The target is a four-helix bundle copper-binding protein from Chitinophagaceae.

Its sequence: MTALAPSAQACLEAWINCENLLAEISLRQPGYAHSLEKTLDDCALMCMETWQAIKSNDPNTRNMMLLCIGLCEECADACNRYNDPFFSQCARACRKCANRMADVSLQSVLLQ

The starting minibinder: MSEIREEIKDRFEAHYGPDQLDRLMERYPGDPHPVQILRRLLRIIAVFFTLELDDEEVAEIADAIERYIEVFERLAARL

This is the structural model for those sequences.
Amino acid sequence: MTALAPSAQACLEAWINCENLLAEISLRQPGYAHSLEKTLDDCALMCMETWQAIKSNDPNTRNMMLLCIGLCEECADACNRYNDPFFSQCARACRKCANRMADVSLQSVLLQ
Amino acid sequence: MSEIREEIKDRFEAHYGPDQLDRLMERYPGDPHPVQILRRLLRIIAVFFTLELDDEEVAEIADAIERYIEVFERLAARL
Repeated sequence: MTALAPSAQACLEAWINCENLLAEISLRQPGYAHSLEKTLDDCALMCMETWQAIKSNDPNTRNMMLLCIGLCEECADACNRYNDPFFSQCARACRKCANRMADVSLQSVLLQ
Repeated sequence: MSEIREEIKDRFEAHYGPDQLDRLMERYPGDPHPVQILRRLLRIIAVFFTLELDDEEVAEIADAIERYIEVFERLAARL
């Protein structure tokens, strides 16, 4: 609870970066693989829902944070395959989000 | 928050109107790029009406909404 504000901000930034990258790649031709678009969309949705759960003190927040870590790391790995500023920015936001979620989850376990 | 929310609402109503989604679904059967952008835009806009947001959160989400409106306009202009 008390240490969730930085993780909420990281989650918001990851959500918005995934949404912005999805918007950018939709304009580009030739298009990108469907699997990339699905990875970005899944990550964006998970980050959005996790951010909302953190803000509302949803009892499922910890479980959502754990799922968010996995999707964010997968998304960052996918983005890192490209040499492009939009992808790099998204990868950094997703990696930061995964790290902040992991730190909060570890602190909760260790303090109990 | 009020100024940014009102601008977003005005842009939403200009783009979506009462018949807008139905017309787009008829013009772009299946799940084409403009419809995908609208679906994501609706997802982002819903946040403005369900949560308390601080000024920084409002600014980041508003920038994304403006980007999605611009992308929708550019994709729609191609078709």

Every structure and every effect on binding described here is computed, and none is measured.

We begin with the binder mutation p.Arg40Tyr and its predicted consequence for complex formation: a large loss. Arg40, on the binder's third helix, rests against target Leu22 and forms a salt bridge with target Asp41. Tyrosine has no positive charge to offer that aspartate, which may be the trouble, though the mutant cannot be placed reliably on the target. The starting sequence remains our best so far, the incumbent.

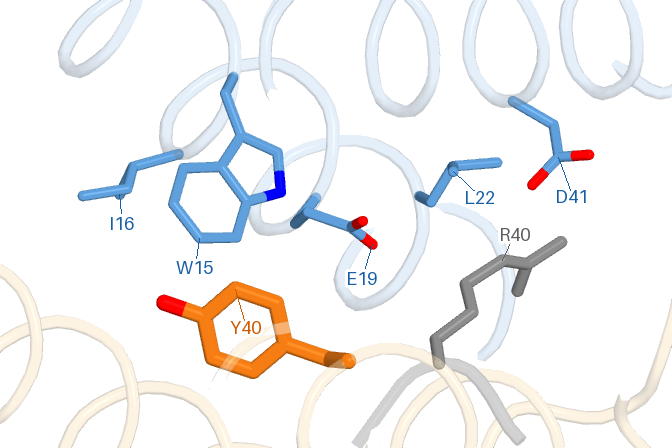
Here is p.Arg40Tyr near target Glu19, Leu22 and Asp41, with the old side chain gray, the new one orange and target residues blue. Only one of the repeated predictions is pictured each time, with dashes for its possible hydrogen bonds; the discussion ignores those that don't recur across predictions.

Carrying p.Leu51Met, the binder is predicted to bind better than the incumbent. Leu51 sits in the loop between the binder's third and fourth helices, touching target Trp51 and Gln52. Methionine keeps both and also reaches target Lys55, against which binder Glu57 now settles too. The longer, more flexible side chain plausibly follows this surface more closely. This design becomes the incumbent, and Met51 goes forward.

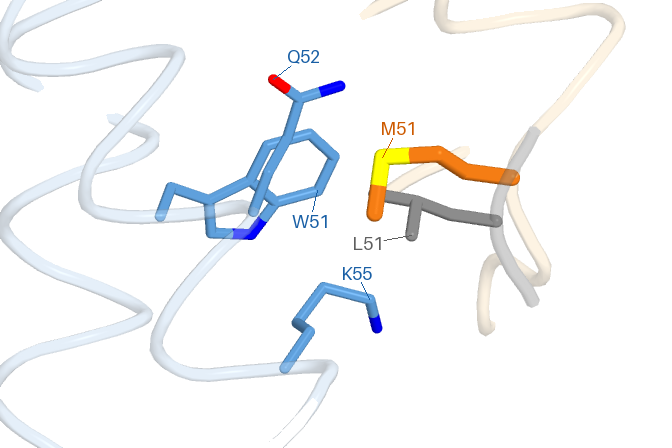
We see p.Leu51Met beside target Trp51, Gln52 and Lys55.

If p.Gln36Ala and p.Arg40Glu are made together, binding is expected to be far poorer. Both lie on the third helix, where Gln36 only grazes target Glu37 and Arg40 pairs with target Asp41. No dependable arrangement emerges for the mutant. A glutamate facing an aspartate suggests repulsion, but this design alone cannot apportion the blame. Neither mutation is kept.

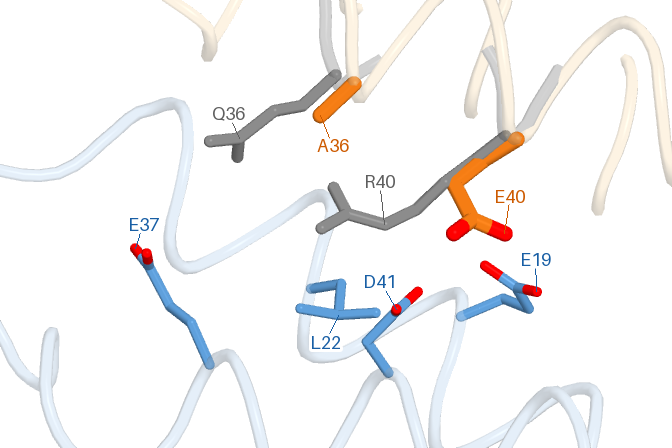
This view shows p.Gln36Ala and p.Arg40Glu with target Glu19, Leu22, Glu37 and Asp41.

Now, when it comes to p.Arg67Asn, predicted binding stays about where it was. In the incumbent, Arg67 on the fourth helix lies against target Asn20, and the shorter asparagine makes a hydrogen bond to that same residue. One modest interaction seems to stand in for another, and the incumbent keeps its arginine.

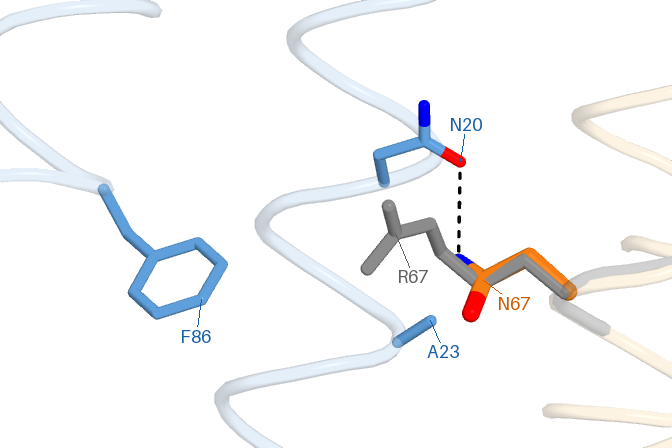
Target Asn20, Ala23 and Phe86 are drawn around p.Arg67Asn.

Next comes p.Val71Trp, and its computed consequence for the complex: a large loss. Val71, on the binder's fourth helix, nestles against target Ala23 and Leu27. With tryptophan, the binder's position becomes uncertain. A reasonable inference is that the helices approach too closely here to admit a bulky indole ring. Valine stays.

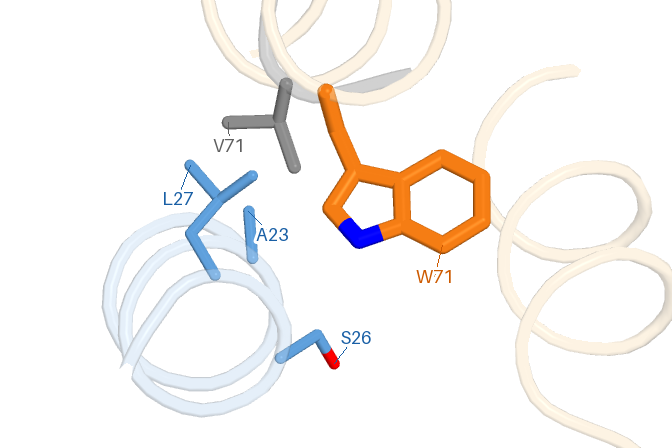
Here p.Val71Trp appears with target Ala23, Ser26 and Leu27.

With p.Arg40Glu alone, the binder is severely impaired in predicted binding relative to the incumbent. Again there is no trustworthy bound structure, but binder Gln36 is intact this time, so the charge reversal is sufficient for the damage. Presumably attraction to target Asp41 turns into repulsion, with target Glu19 adding more negative charge nearby. The mutation is dropped.

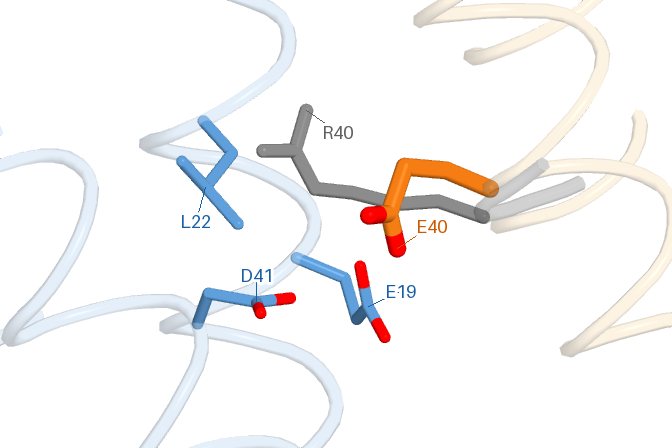
We see p.Arg40Glu among target Glu19, Leu22 and Asp41.

If we make p.Glu57Val and p.Arg74Asn, binding is expected to be much poorer. These sit toward opposite ends of the fourth helix. Glu57 touches target Leu12, hydrogen-bonds to target Trp51 and forms a salt bridge with target Lys55, while Arg74 leans on target Leu27. Valine cannot make those polar bonds, and asparagine has less reach than arginine. Either could matter, and the modelled complex is too uncertain to say which. The incumbent stands.

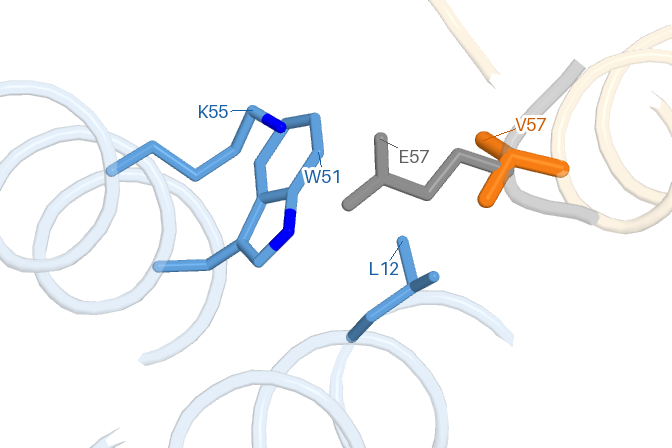
The variant is laid onto the earlier design's pose to show p.Glu57Val with target Leu12, Trp51 and Lys55.

Turning to p.Val71Arg, predicted binding gets far worse. A compact side chain against target Ala23 and Leu27 gives way to a long, charged one, and the binder finds no convincing placement. Arginine and tryptophan differ greatly in chemistry, but both are large, which strengthens the suspicion that space is limited here. We keep valine.

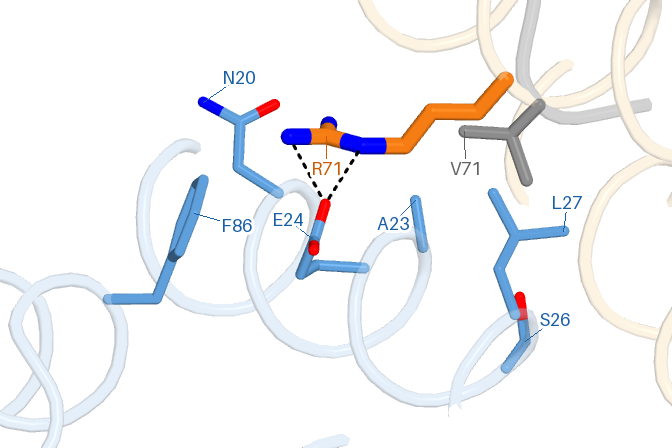
This view places p.Val71Arg near target Asn20, Ala23, Glu24 and Leu27.

Consider p.Ile61Trp with p.Leu75Met, and their predicted effect on complex formation: a large loss. On the fourth helix, Ile61 fits against a hydrophobic cluster of target Leu12, Trp15 and Trp51, while Leu75 meets target Ser26 and Leu27. Another tryptophan might overcrowd that cluster, but we have no reliable structure, and the methionine may contribute. Both are set aside.

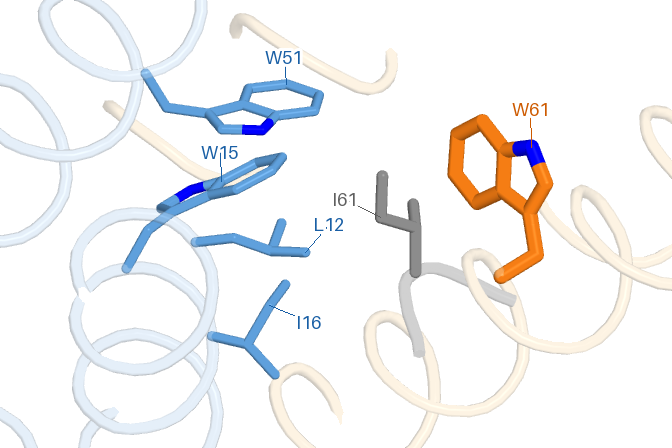
With the variant overlaid on the earlier design's pose, p.Ile61Trp appears beside target Leu12, Trp15, Ile16 and Trp51.

Carrying p.His33Leu and p.Ile61Leu, the binder is predicted to bind less well than the incumbent. On the third helix, Leu33 still touches target Ser26 but lacks histidine's hydrogen bond to target Glu37. Leu61 keeps target Trp15, trading target Leu12 and Trp51 for Ile16. Elsewhere, binder Ile37, Ile44 and Glu57 lose their packing against target Ala23, Trp15 and Lys55, respectively. The fit appears to loosen broadly, and neither mutation goes forward.

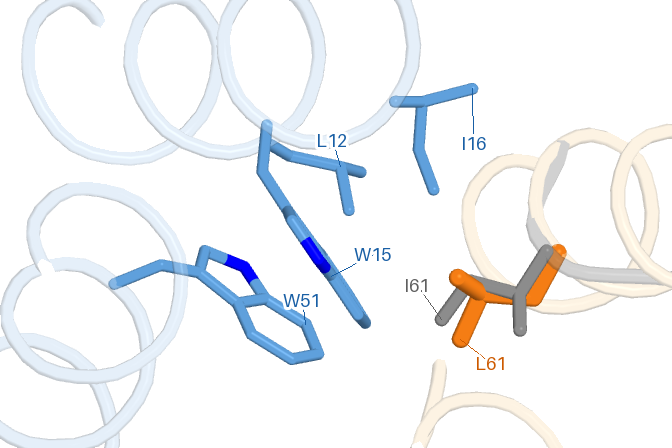
Target Leu12, Trp15, Ile16 and Trp51 surround p.Ile61Leu.

If p.Arg40Tyr is made again, now alongside Met51, binding is expected to be far poorer. This time we can inspect the contacts. Tyrosine lies against target Leu22 and Asp41, but the salt bridge is gone, and binder Ile37, Glu57 and Arg78 each give up some packing. Filling the space is apparently no substitute for supplying the charge. Arg40 remains.

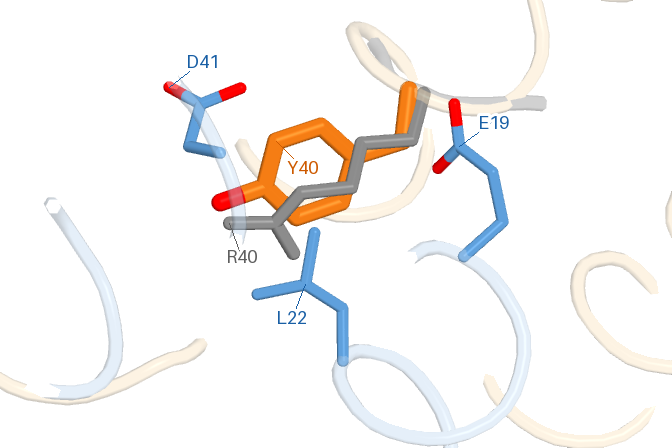
Here p.Arg40Tyr is drawn with target Glu19, Leu22 and Asp41.

Now, with p.Arg43Gln and p.Ile44Gln, predicted binding gets far worse. On the binder's third helix, Arg43 forms salt bridges with target Glu19 and Asp41 and touches target Met48, while Ile44 lies against target Trp15 and Glu19. The glutamines remove a charge and a hydrophobic surface at once, and no credible complex emerges to separate their effects. Neither is kept.

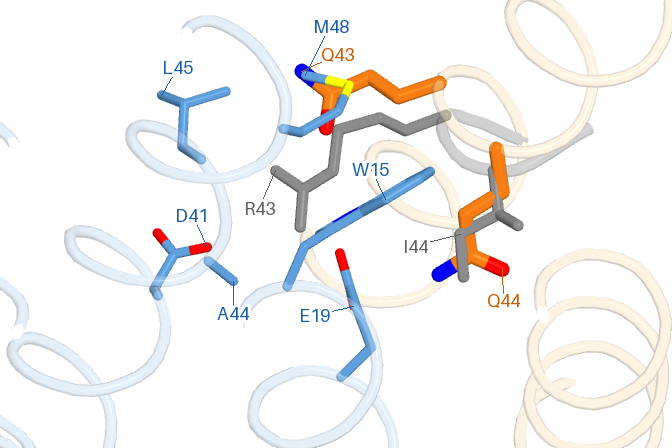
We see p.Arg43Gln and p.Ile44Gln with target Trp15, Glu19, Asp41 and Met48.

Take p.Ala64Leu, and its computed consequence for complex formation: a gain. Ala64, on the binder's fourth helix, touches only target Ile16. Leucine extends to target Glu19 and Asn20 as well, although binder Arg78 loses its packing against target Leu27. The larger side chain probably fills room that alanine leaves empty; even polar residues offer carbon atoms for a leucine to rest on. This design, with Met51 and Leu64, is the new incumbent.

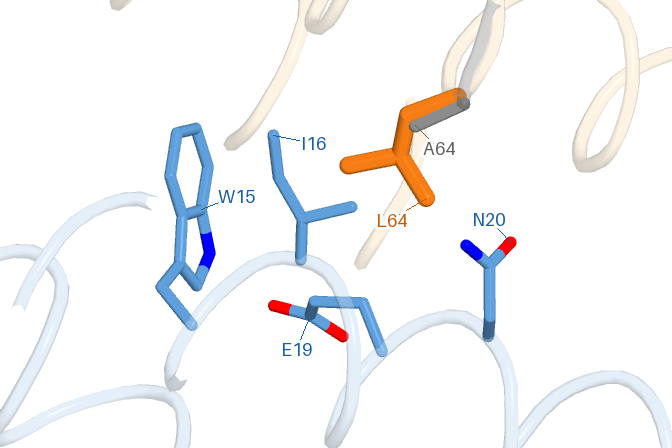
This view shows p.Ala64Leu beside target Trp15, Ile16, Glu19 and Asn20.

Carrying p.Glu57Leu and p.Glu60Ser, the binder is greatly impaired in predicted binding. On the fourth helix, Glu60 touches target Ile16 and sits near the like charge of target Glu13, so serine might ease some repulsion. But leucine cannot reproduce the bonds from Glu57 to target Trp51 and Lys55, and the binder's placement becomes doubtful. Both designs replacing Glu57 fare badly, though neither isolates it. The incumbent holds.

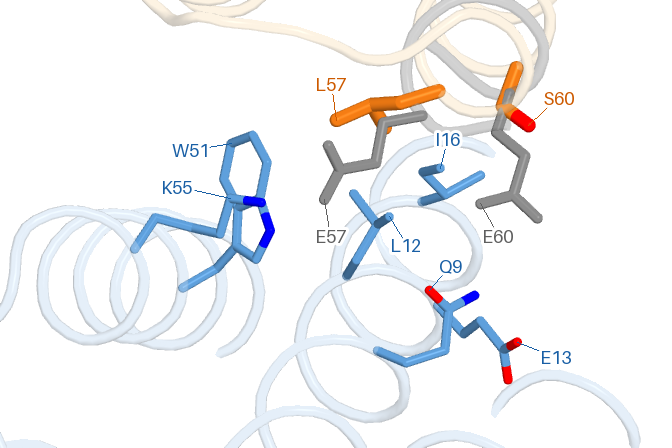
Target Glu13, Ile16, Trp51 and Lys55 accompany p.Glu57Leu and p.Glu60Ser.

If p.Arg43Ala is made, binding is expected to be much poorer. Binder Arg43 bridges target Glu19 and Asp41 while lying along target Leu45 and Met48; alanine makes no lasting contact. Binder Arg40 picks up a salt bridge to Glu19, but binder His33 loses its bond to target Glu37, and binder Ile37 leaves target Ala23 and Ser26. Arg43 thus seems to help seat the whole third helix, and it stays.

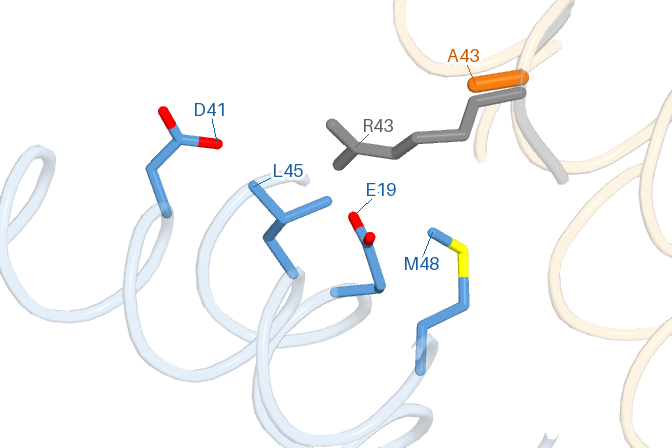
Here is p.Arg43Ala with target Glu19, Asp41, Leu45 and Met48.

When it comes to p.Arg5Lys together with p.Val71Thr, predicted binding gets better. Position 5, on the binder's first helix, has no persistent contact with the target before or after. Thr71 touches target Ala23 and Leu27 just as valine does, and its similar size fits our picture of a tight site. The contacts do not explain the gain, and neither mutation can take sole credit. Both enter the incumbent.

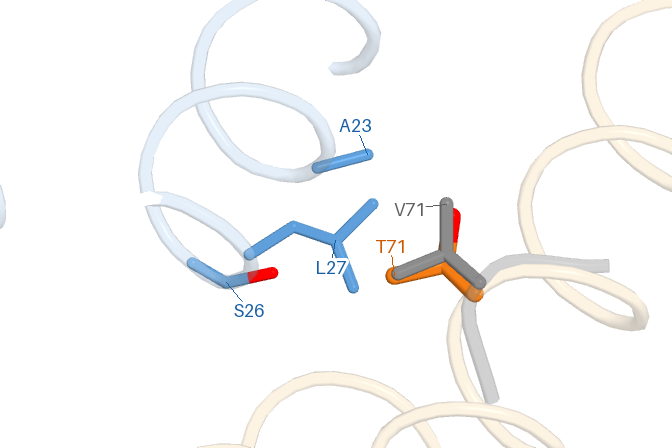
We see p.Val71Thr near target Ala23, Ser26 and Leu27.

Next, p.Arg23Ala and its predicted consequence for complex formation: a loss. This position, on the binder's second helix, makes no sustained contact with the target as either residue, and binder Arg78 even gains packing against target Leu27. The contacts leave this result unexplained. The binder keeps Arg23.

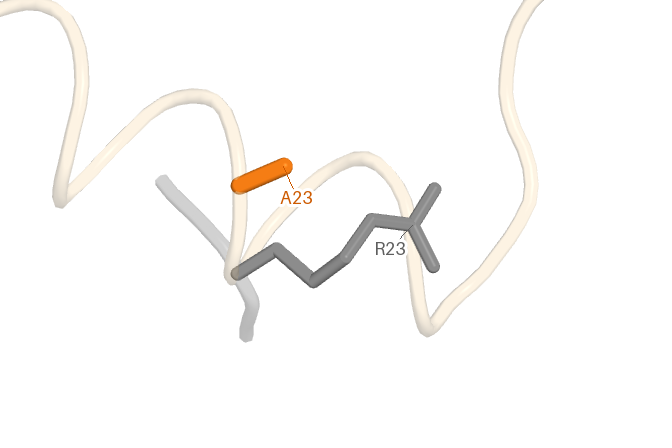
The mutation p.Arg23Ala is shown with no target residue close enough to draw.

Carrying p.Leu53Thr and p.Ile61Leu, the binder is predicted to bind more weakly than the incumbent. In the binder's loop, Thr53 still meets target Trp51, though with less hydrophobic surface. Leu61 retains target Leu12 and Trp15 but exchanges target Trp51 for Ile16. Added contacts from binder Val47, Glu57 and Leu64 evidently do not compensate. Both designs with Leu61 lose that position's contact with target Trp51, a suggestive pattern, although each has a second mutation. Neither change is kept.

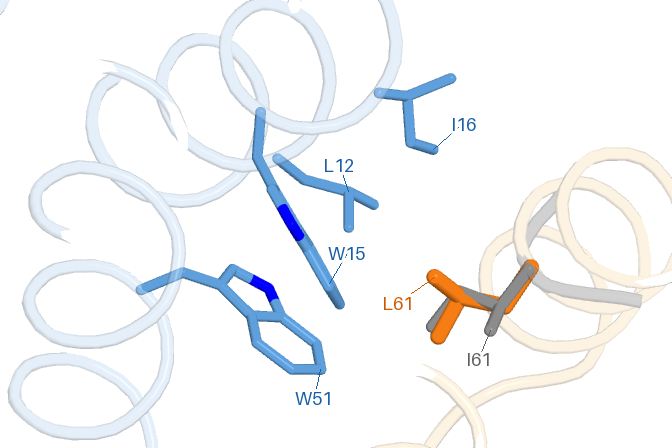
This view shows p.Ile61Leu among target Leu12, Trp15, Ile16 and Trp51.

The best design overall therefore carries p.Arg5Lys, p.Leu51Met, p.Ala64Leu and p.Val71Thr. It is predicted to bind far better than the start, with a confidently modelled interface.

Its sequence: MSEIKEEIKDRFEAHYGPDQLDRLMERYPGDPHPVQILRRLLRIIAVFFTMELDDEEVAEIADLIERYIETFERLAARL

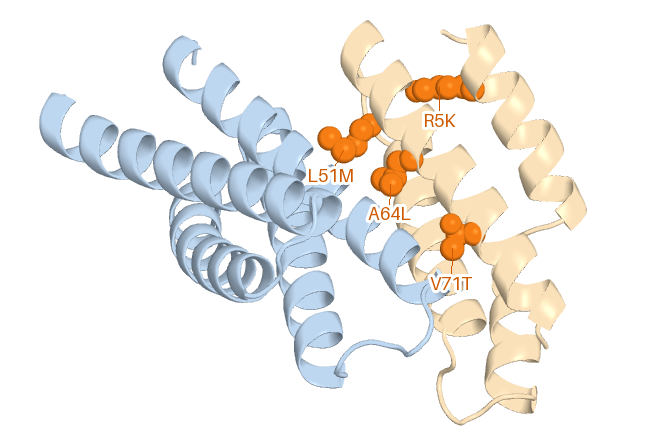
The whole final complex shows the target in pale blue, the binder in pale orange and the side chains that differ from the start as orange spheres.

So what does this target want? The predictions favor a binder that presents its third and fourth helices and the loop between them. The clearest preference is for long, positive side chains, Arg40 and Arg43, facing the acidic patch of target Glu19 and Asp41. Around target Trp15 and Trp51, the favored design keeps hydrophobic Ile44, Val47, Leu53 and Ile61, with Glu57 probably valuable as a partner for target Lys55.

The predictions also reward extra nonpolar reach at particular binder positions, methionine at 51 and leucine at 64, while position 71 does best with something compact, such as threonine or valine. They argue against neutralizing either key arginine, reversing the charge at 40 or putting a large residue at 71. More tentatively, they discourage replacing Ile61 or making position 57 hydrophobic, changes that are tried only alongside a second mutation.